Student: The target is an ArsR family DNA-binding transcriptional regulator from Actinomycetes.

Target sequence: MHVFEVLGDPVRRRILELLADGEQTSGDLTAVIRGEFGISQPAVSQHLRVLRENGFARVHPEGARRLYAVDEQGLREVDEWLEGFRRHAKWQPRTP

Starting nanobody binder, numbered sequentially: QVQLQESGGGLVQPGSSLRLSCAASGFPFRLFTMAWVRQAPGKGPEWVSSISGRSRRKWYATSVKGRFSISRDNPSKTLYLQMNSLRPEDSAVYYCARVPFIFYPWVYDYRGQGTQVTVSS

Structure prediction before any mutation:
């Protein structure tokens, strides 16, 4: 399992944040990420691929554009990992 | 370069309404959560309201909920704040602000120069 390895990267977390309110074009995501992180367009494309391949993002074509959205499969794996602690823990964390 | 220009402030009586506008440029406006923040003389900044990029989420400070309404028009890259039932405590400079992280709608990275709202009898 590499869920936390995928989410350990600040660029990939930022991409998911940009998708939290709905679908975005790959061009818009790339422009924001290049501007914020100063990385190349191929580097952004590789992050998008890692997100797709690990169940965190999905893409579909719309005309000549590609639209990205959050895929909840990877997020469910994180939830399941955390829930394992909650189901078996005698520990009660303080309410925030 | 991120630019935010507020307008629509003025001097009004209590109970009046005002509509603030903010013209945005230099970034992909529709991808960003936007906010209104206000600051009265001698006080710290107070977050007022935020709206997500596609308007699917809106947040309001308790002090303005039910009186203020945030909206945006993505084609024209314009953010709005409709302020109804204005009170003297709403008097402040109102700033348009860009929120980089949708999960922290009260945290902003850029703001404009502000527009003065004064509510007095």
């Amino acid at each position: 399992m590499h869920v936390f390895e995928v989410l350990g990267d600040p660029v990939r977390r930022r991409i998911l944040e940009l998708l939290a309110d709905g679908e975005q074009t790959s061009g818009d995501l790339t422009a924001v990420i290049r501007g914020e992180f100063g990385i190349s367009q191929p580097a952004v494309s590789q992050h998008l691929r890692v997100l797709r391949e690990n169940g965190f993002a999905r893409v579909h074509p719309e005309g000549a554009r590609r639209l990205y959205a959050v895929d909840e499969q990877g997020l469910r794996e994180v939830d399941e990992w955390l829930e394992g602690f909650r189901r078996h823990a005698k520990w009660q964390p303080r309410t925030p | 370069q991120v630019q935010l220009q507020e307008s629509g402030g003025g001097l009004v009586q209590p109970g009046s309404s005002l509509r603030l506008s903010c013209a945005a440029s230099g970034f992909p406006f529709r991808l960003f959560t936007m906010a209104w923040v206000r600051q009265a003389p001698g006080k710290g900044p107070e977050w007022v309201s935020s709206i997500s990029g596609r308007s699917r989420r809106k947040w309001y400070a308790t002090s303005v909920k039910g009186r203020f309404s945030i909206s945006r028009d993505n084609p024209s890259k314009t953010l709005y704040l409709q302020m109804n039932s204005l009170r003297p405590e709403d008097s402040a400079v109102y700033y348009c602000a860009r929120v980089p992280f949708i999960f922290y709608p009260w945290v902003y990275d850029y703001r404009g120069q502000g527009t003065q709202v004064t509510v007095s009898s």

Tutor: Every structure and binding outcome here is computed, not measured.

Student: In CDR1, binder Phe32 rests against target Val32. Does F32Y weaken or strengthen the association?

Tutor: It is predicted to weaken it, so the start remains our reference. The mutant has no reliable pose, which leaves the cause unclear.

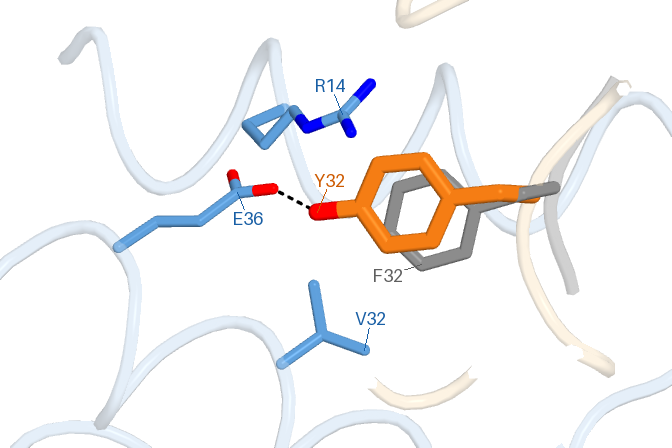
F32Y near target Arg14, Val32 and Glu36, with the old side chain gray, the new one orange and target residues blue. Here and below, any dashes link polar atoms that lie close in one sampled model; the discussion ignores those that don't recur across predictions.

Student: In CDR3, Pro100 makes a backbone hydrogen bond to target Arg14, and Phe101 touches target Glu17. Is binding preserved in P100W+F101M?

Tutor: No, predicted binding falls sharply, and no dependable pose emerges. Tryptophan may be too bulky here, but either substitution could be responsible.

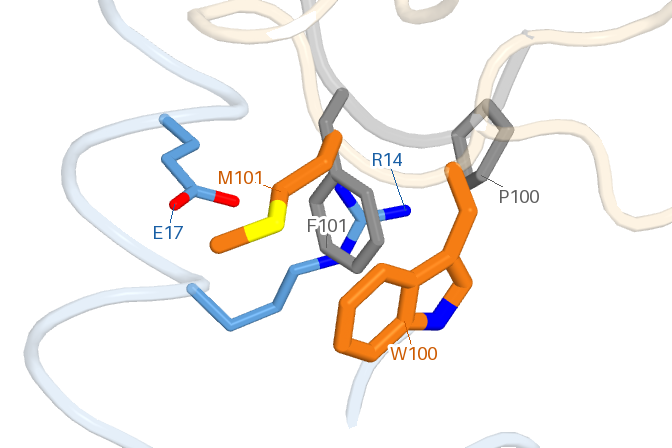
P100W+F101M with target Arg14 and Glu17.

Student: Arg54 in CDR2 contacts target Asp21 and Gly22, and hydrogen-bonds to Asp21 and the Glu23 backbone. What consequence does R54K have?

Tutor: Modelled binding becomes stronger, making this the reference. Lysine keeps those contacts and also lies against target Glu23. Its slimmer positive tip may fit this acidic loop better.

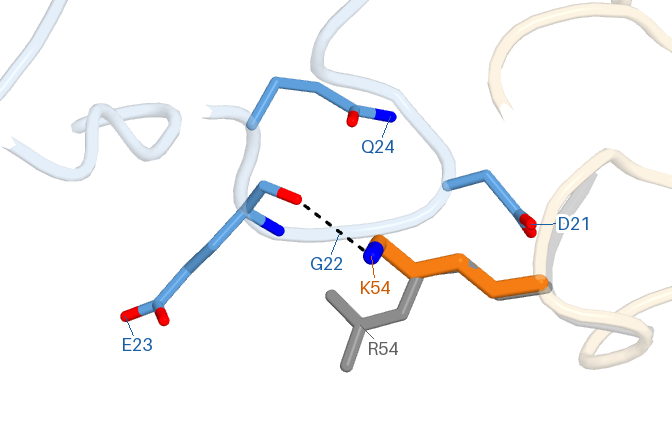
R54K with target Asp21, Gly22, Glu23 and Gln24.

Student: Binder Phe32 still touches target Val32. Would F32Y on this background outcompete the reference?

Tutor: No, it is expected to lose. Tyrosine keeps that contact and hydrogen-bonds to target Glu36, but binder Ser52 and Arg56 stop packing against target Asp21. Those losses may offset the new bond.

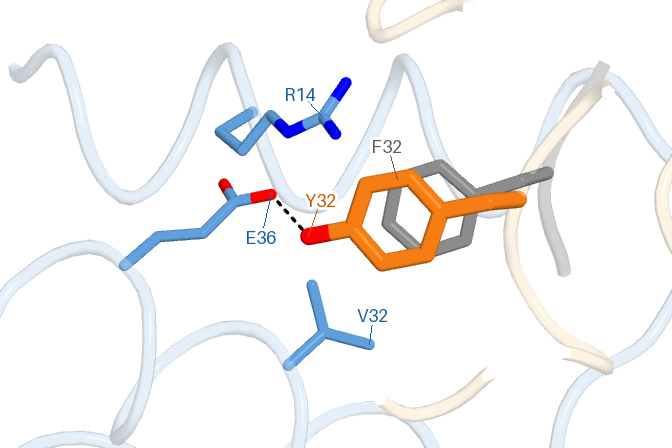
F32Y beside target Arg14, Val32 and Glu36.

Student: Binder Pro100 bonds to target Arg14, while nearby Phe103 leans on target Ala20. Should P100F+F103R go into affinity maturation?

Tutor: No, it seems to undermine predicted binding severely. There is no trustworthy pose, so crowding at 100 and lost hydrophobic packing at 103 are only possibilities.

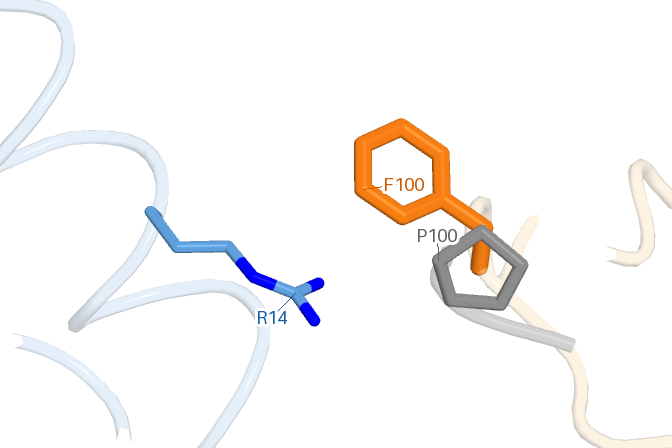
P100F, one of the pair, with target Arg14.

Student: Does P100E alone, at that same backbone contact with target Arg14, weaken or strengthen the association?

Tutor: It weakens it greatly in the prediction, again without a settled pose. An acid near arginine sounds attractive, but the original bond uses the backbone, and a longer side chain may not fit.

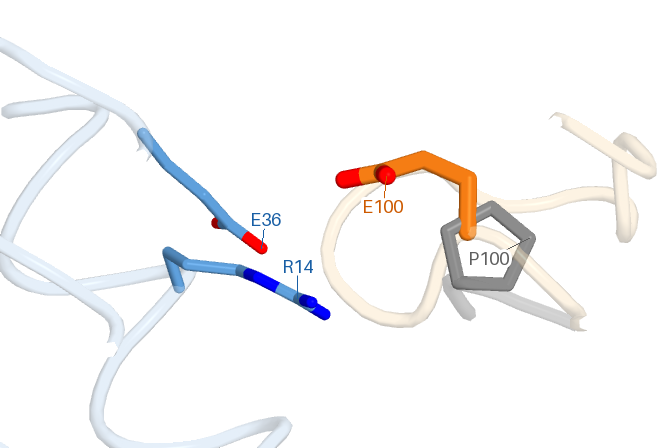
P100E laid onto the earlier design's pose, with target Arg14 and Glu36.

Student: Binder Phe101 sits against target Glu17. Is binding preserved in F101S?

Tutor: Preserved and improved, by prediction, so this becomes the reference. Serine hydrogen-bonds to Glu17, and a small hydroxyl probably suits that charged helix residue better than a hydrophobic ring.

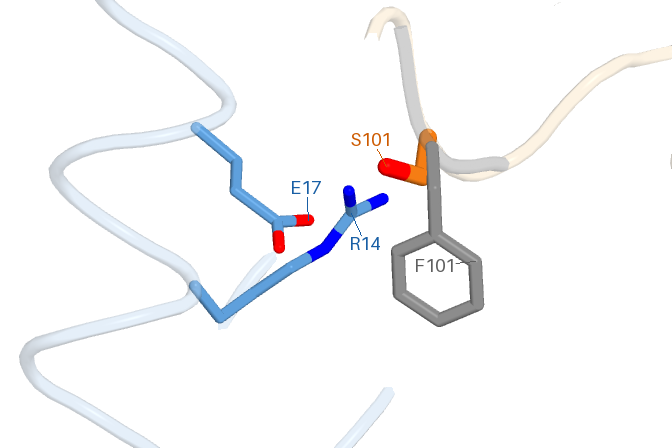
F101S with target Arg14 and Glu17.

Student: What does S101D do, replacing the serine bonded to target Glu17?

Tutor: Computed binding becomes much weaker. Aspartate puts a negative charge close to Glu17, probably exchanging a hydrogen bond for repulsion. Serine stays.

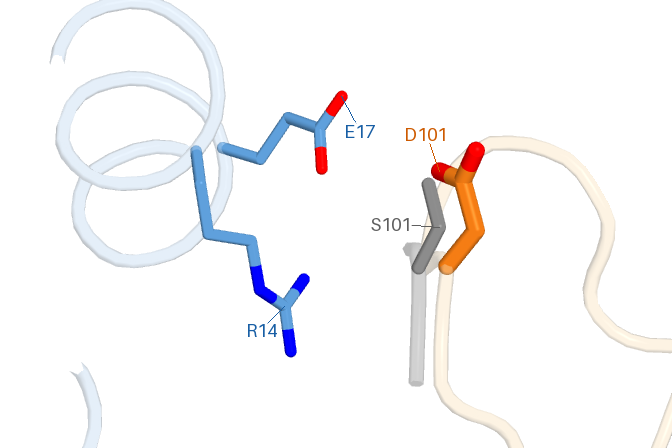
S101D with target Arg14 and Glu17.

Student: Leu31 in CDR1 touches target Gln24 and Asp28. Would L31M outcompete the reference?

Tutor: Plausibly yes: it is predicted to bind better and is carried forward. Methionine keeps both contacts and reaches target Leu29 and Val32. Its longer, flexible chain seems to find a hydrophobic patch on that helix.

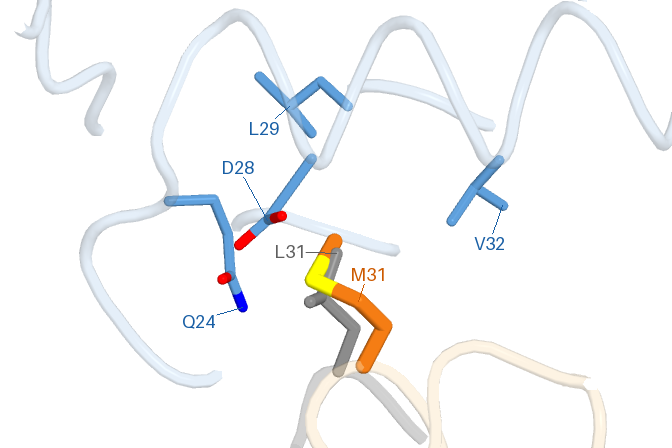
L31M with target Gln24, Asp28, Leu29 and Val32.

Student: Pro28 in CDR1 meets target Val32, and Arg57 in CDR2 hydrogen-bonds to the backbone of target Ala20. Is P28A+R57G worth including?

Tutor: No, predicted binding suffers badly. Alanine only grazes Val32, and glycine makes no lasting contact. Binder Ser52 and Lys54 also lose packing against target Asp21, as does Lys54 against Gly22. Trimming both side chains may loosen two loops at once.

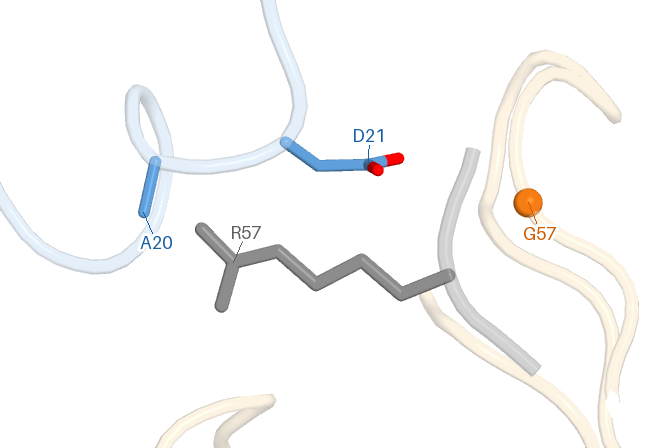
R57G, one of the pair, with target Ala20 and Asp21.

Student: Arg30 in CDR1 forms a salt bridge with target Asp28. Does R30Q weaken or strengthen the association?

Tutor: Neither appreciably, in the model, so the reference stands. Glutamine hydrogen-bonds to Asp28, suggesting that a neutral polar partner can serve about as well.

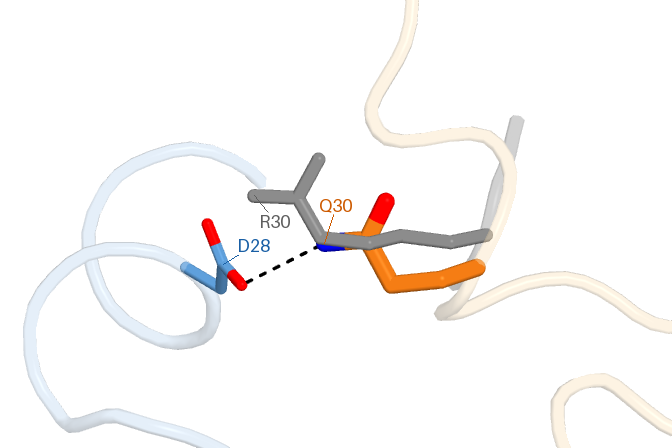
R30Q with target Asp28.

Student: Binder Arg30 thus retains its salt bridge, while Tyr108 in CDR3 has no consistent target contact. Is binding preserved in R30K+Y108T?

Tutor: It is predicted to improve, and both substitutions join the reference. Lysine keeps the bridge to target Asp28, threonine makes no stable contact, and binder Ser52 and Arg56 lose packing against target Asp21. These contacts don't explain the gain.

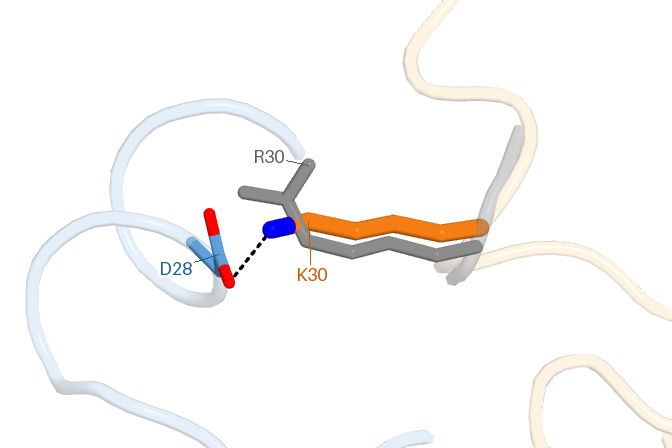
R30K, one of the pair, with target Asp28.

Student: Binder Pro28 touches target Val32, binder Phe32 now only brushes target Arg14, Val32 and Glu36, and binder Pro100 bonds to Arg14. What follows from P28L+F32Y+P100S?

Tutor: Predicted binding becomes stronger, and all three are kept. Leucine covers target Asp28 and Val32. Tyrosine packs against Val32 and Glu36 and hydrogen-bonds to the latter, while serine retains the backbone bond to Arg14. Since F32Y alone loses on both earlier backgrounds, its value may depend on its neighbours, but no single substitution can take the credit.

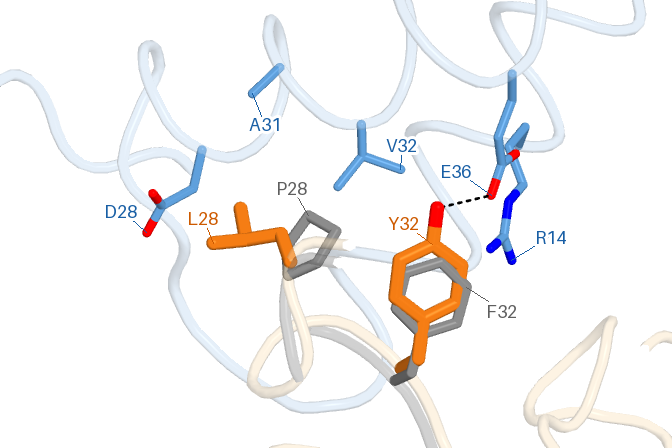
P28L and F32Y from the triple mutant, with target Arg14, Asp28, Ala31, Val32 and Glu36.

Student: Ser52 in CDR2 hydrogen-bonds to target Asp21. Would S52L outcompete the reference?

Tutor: No, the prediction has it losing. Leucine touches Asp21 but cannot replace the hydroxyl's bond. Binder Ser55 gains bonds to Asp21, and Lys54 shifts its packing from there to target Glu23, while the bonds to target Ala20 and Arg14 disappear. The extra bulk may displace the loops.

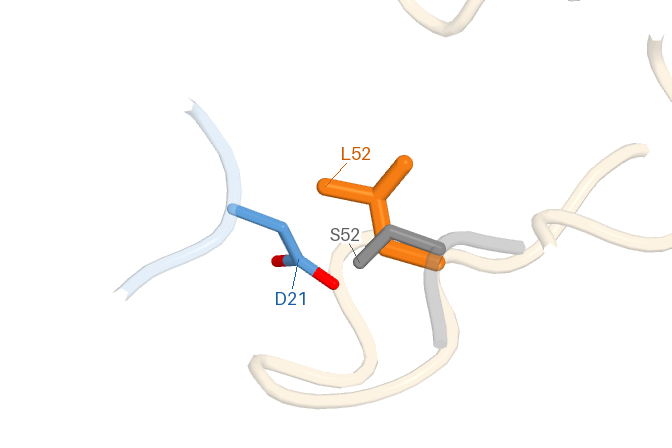
S52L with target Asp21.

Student: Binder Lys30 pairs with target Asp28, and Ser101 with target Glu17. Should K30R+S101L go into affinity maturation?

Tutor: No, computed binding drops steeply. Arginine keeps the salt bridge, but leucine finds no steady partner. Although binder Ile102 now touches Glu17, Tyr32 loses packing against target Glu36, and the bonds to target Ala20 and Arg14 go. Leucine is the likelier cause, though the pair doesn't isolate it.

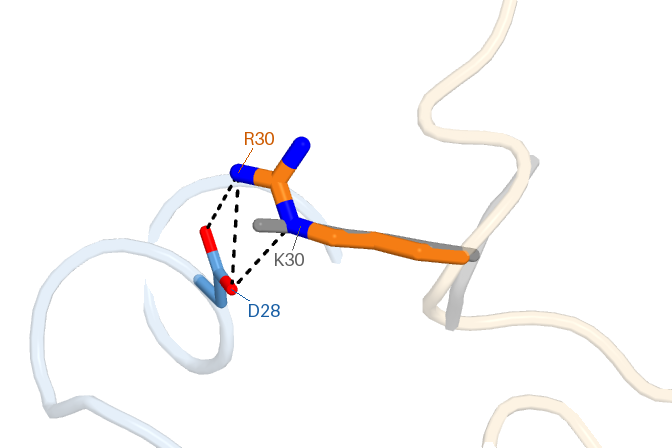
K30R, one of the pair, with target Asp28.

Student: Binder Tyr32 lies against target Val32 and Glu36, hydrogen-bonding to the latter. Does Y32N weaken or strengthen the association?

Tutor: It is predicted to weaken it greatly. Asparagine scarcely reaches target Arg14 and Glu36. Binder Leu28 also loses target Asp28, and Ser100 its bond to Arg14. Polarity without the ring's reach appears insufficient.

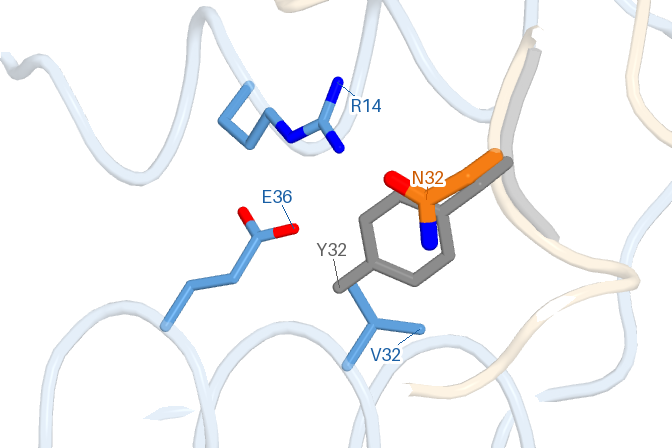
Y32N with target Arg14, Val32 and Glu36.

Student: Which design ranks highest overall?

Tutor: The one carrying P28L+R30K+L31M+F32Y+R54K+P100S+F101S+Y108T. It is predicted to bind far better than the start, with a confidently modelled interface.

Its sequence: QVQLQESGGGLVQPGSSLRLSCAASGFLFKMYTMAWVRQAPGKGPEWVSSISGKSRRKWYATSVKGRFSISRDNPSKTLYLQMNSLRPEDSAVYYCARVSSIFYPWVTDYRGQGTQVTVSS

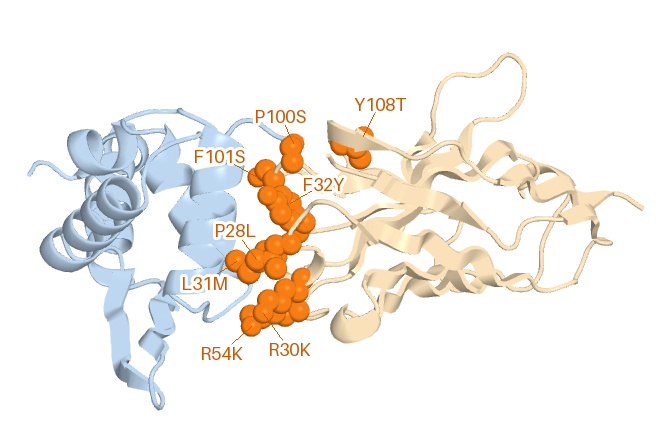
The final complex, with the target pale blue, the binder pale orange and side chains that differ from the start as orange spheres.

Student: What does this target want from a binder?

Tutor: The predictions favor hydrogen-bond donors and positive charges facing its acidic residues, with hydrophobic packing around target Val32. In CDR1, that means Leu28 and Met31 against the helix, a positive or polar residue at 30 for target Asp28 and, in this setting, Tyr32 reaching target Glu36.

In CDR2, Ser52, Gly53 and Lys54 hold target Asp21 and the following loop, while Arg57 bonds to target Ala20. CDR3 does best with a small residue at 100, whose backbone meets target Arg14, and serine at 101 for target Glu17, with binder Ile102 and Phe103 packing alongside.

The predictions disfavor acids at binder positions 100 and 101, large hydrophobic residues at 52 and 101, and shortening Tyr32 to asparagine. On the weaker evidence of paired substitutions, they also caution against bulky rings at 100 and against trimming 28 and 57 together.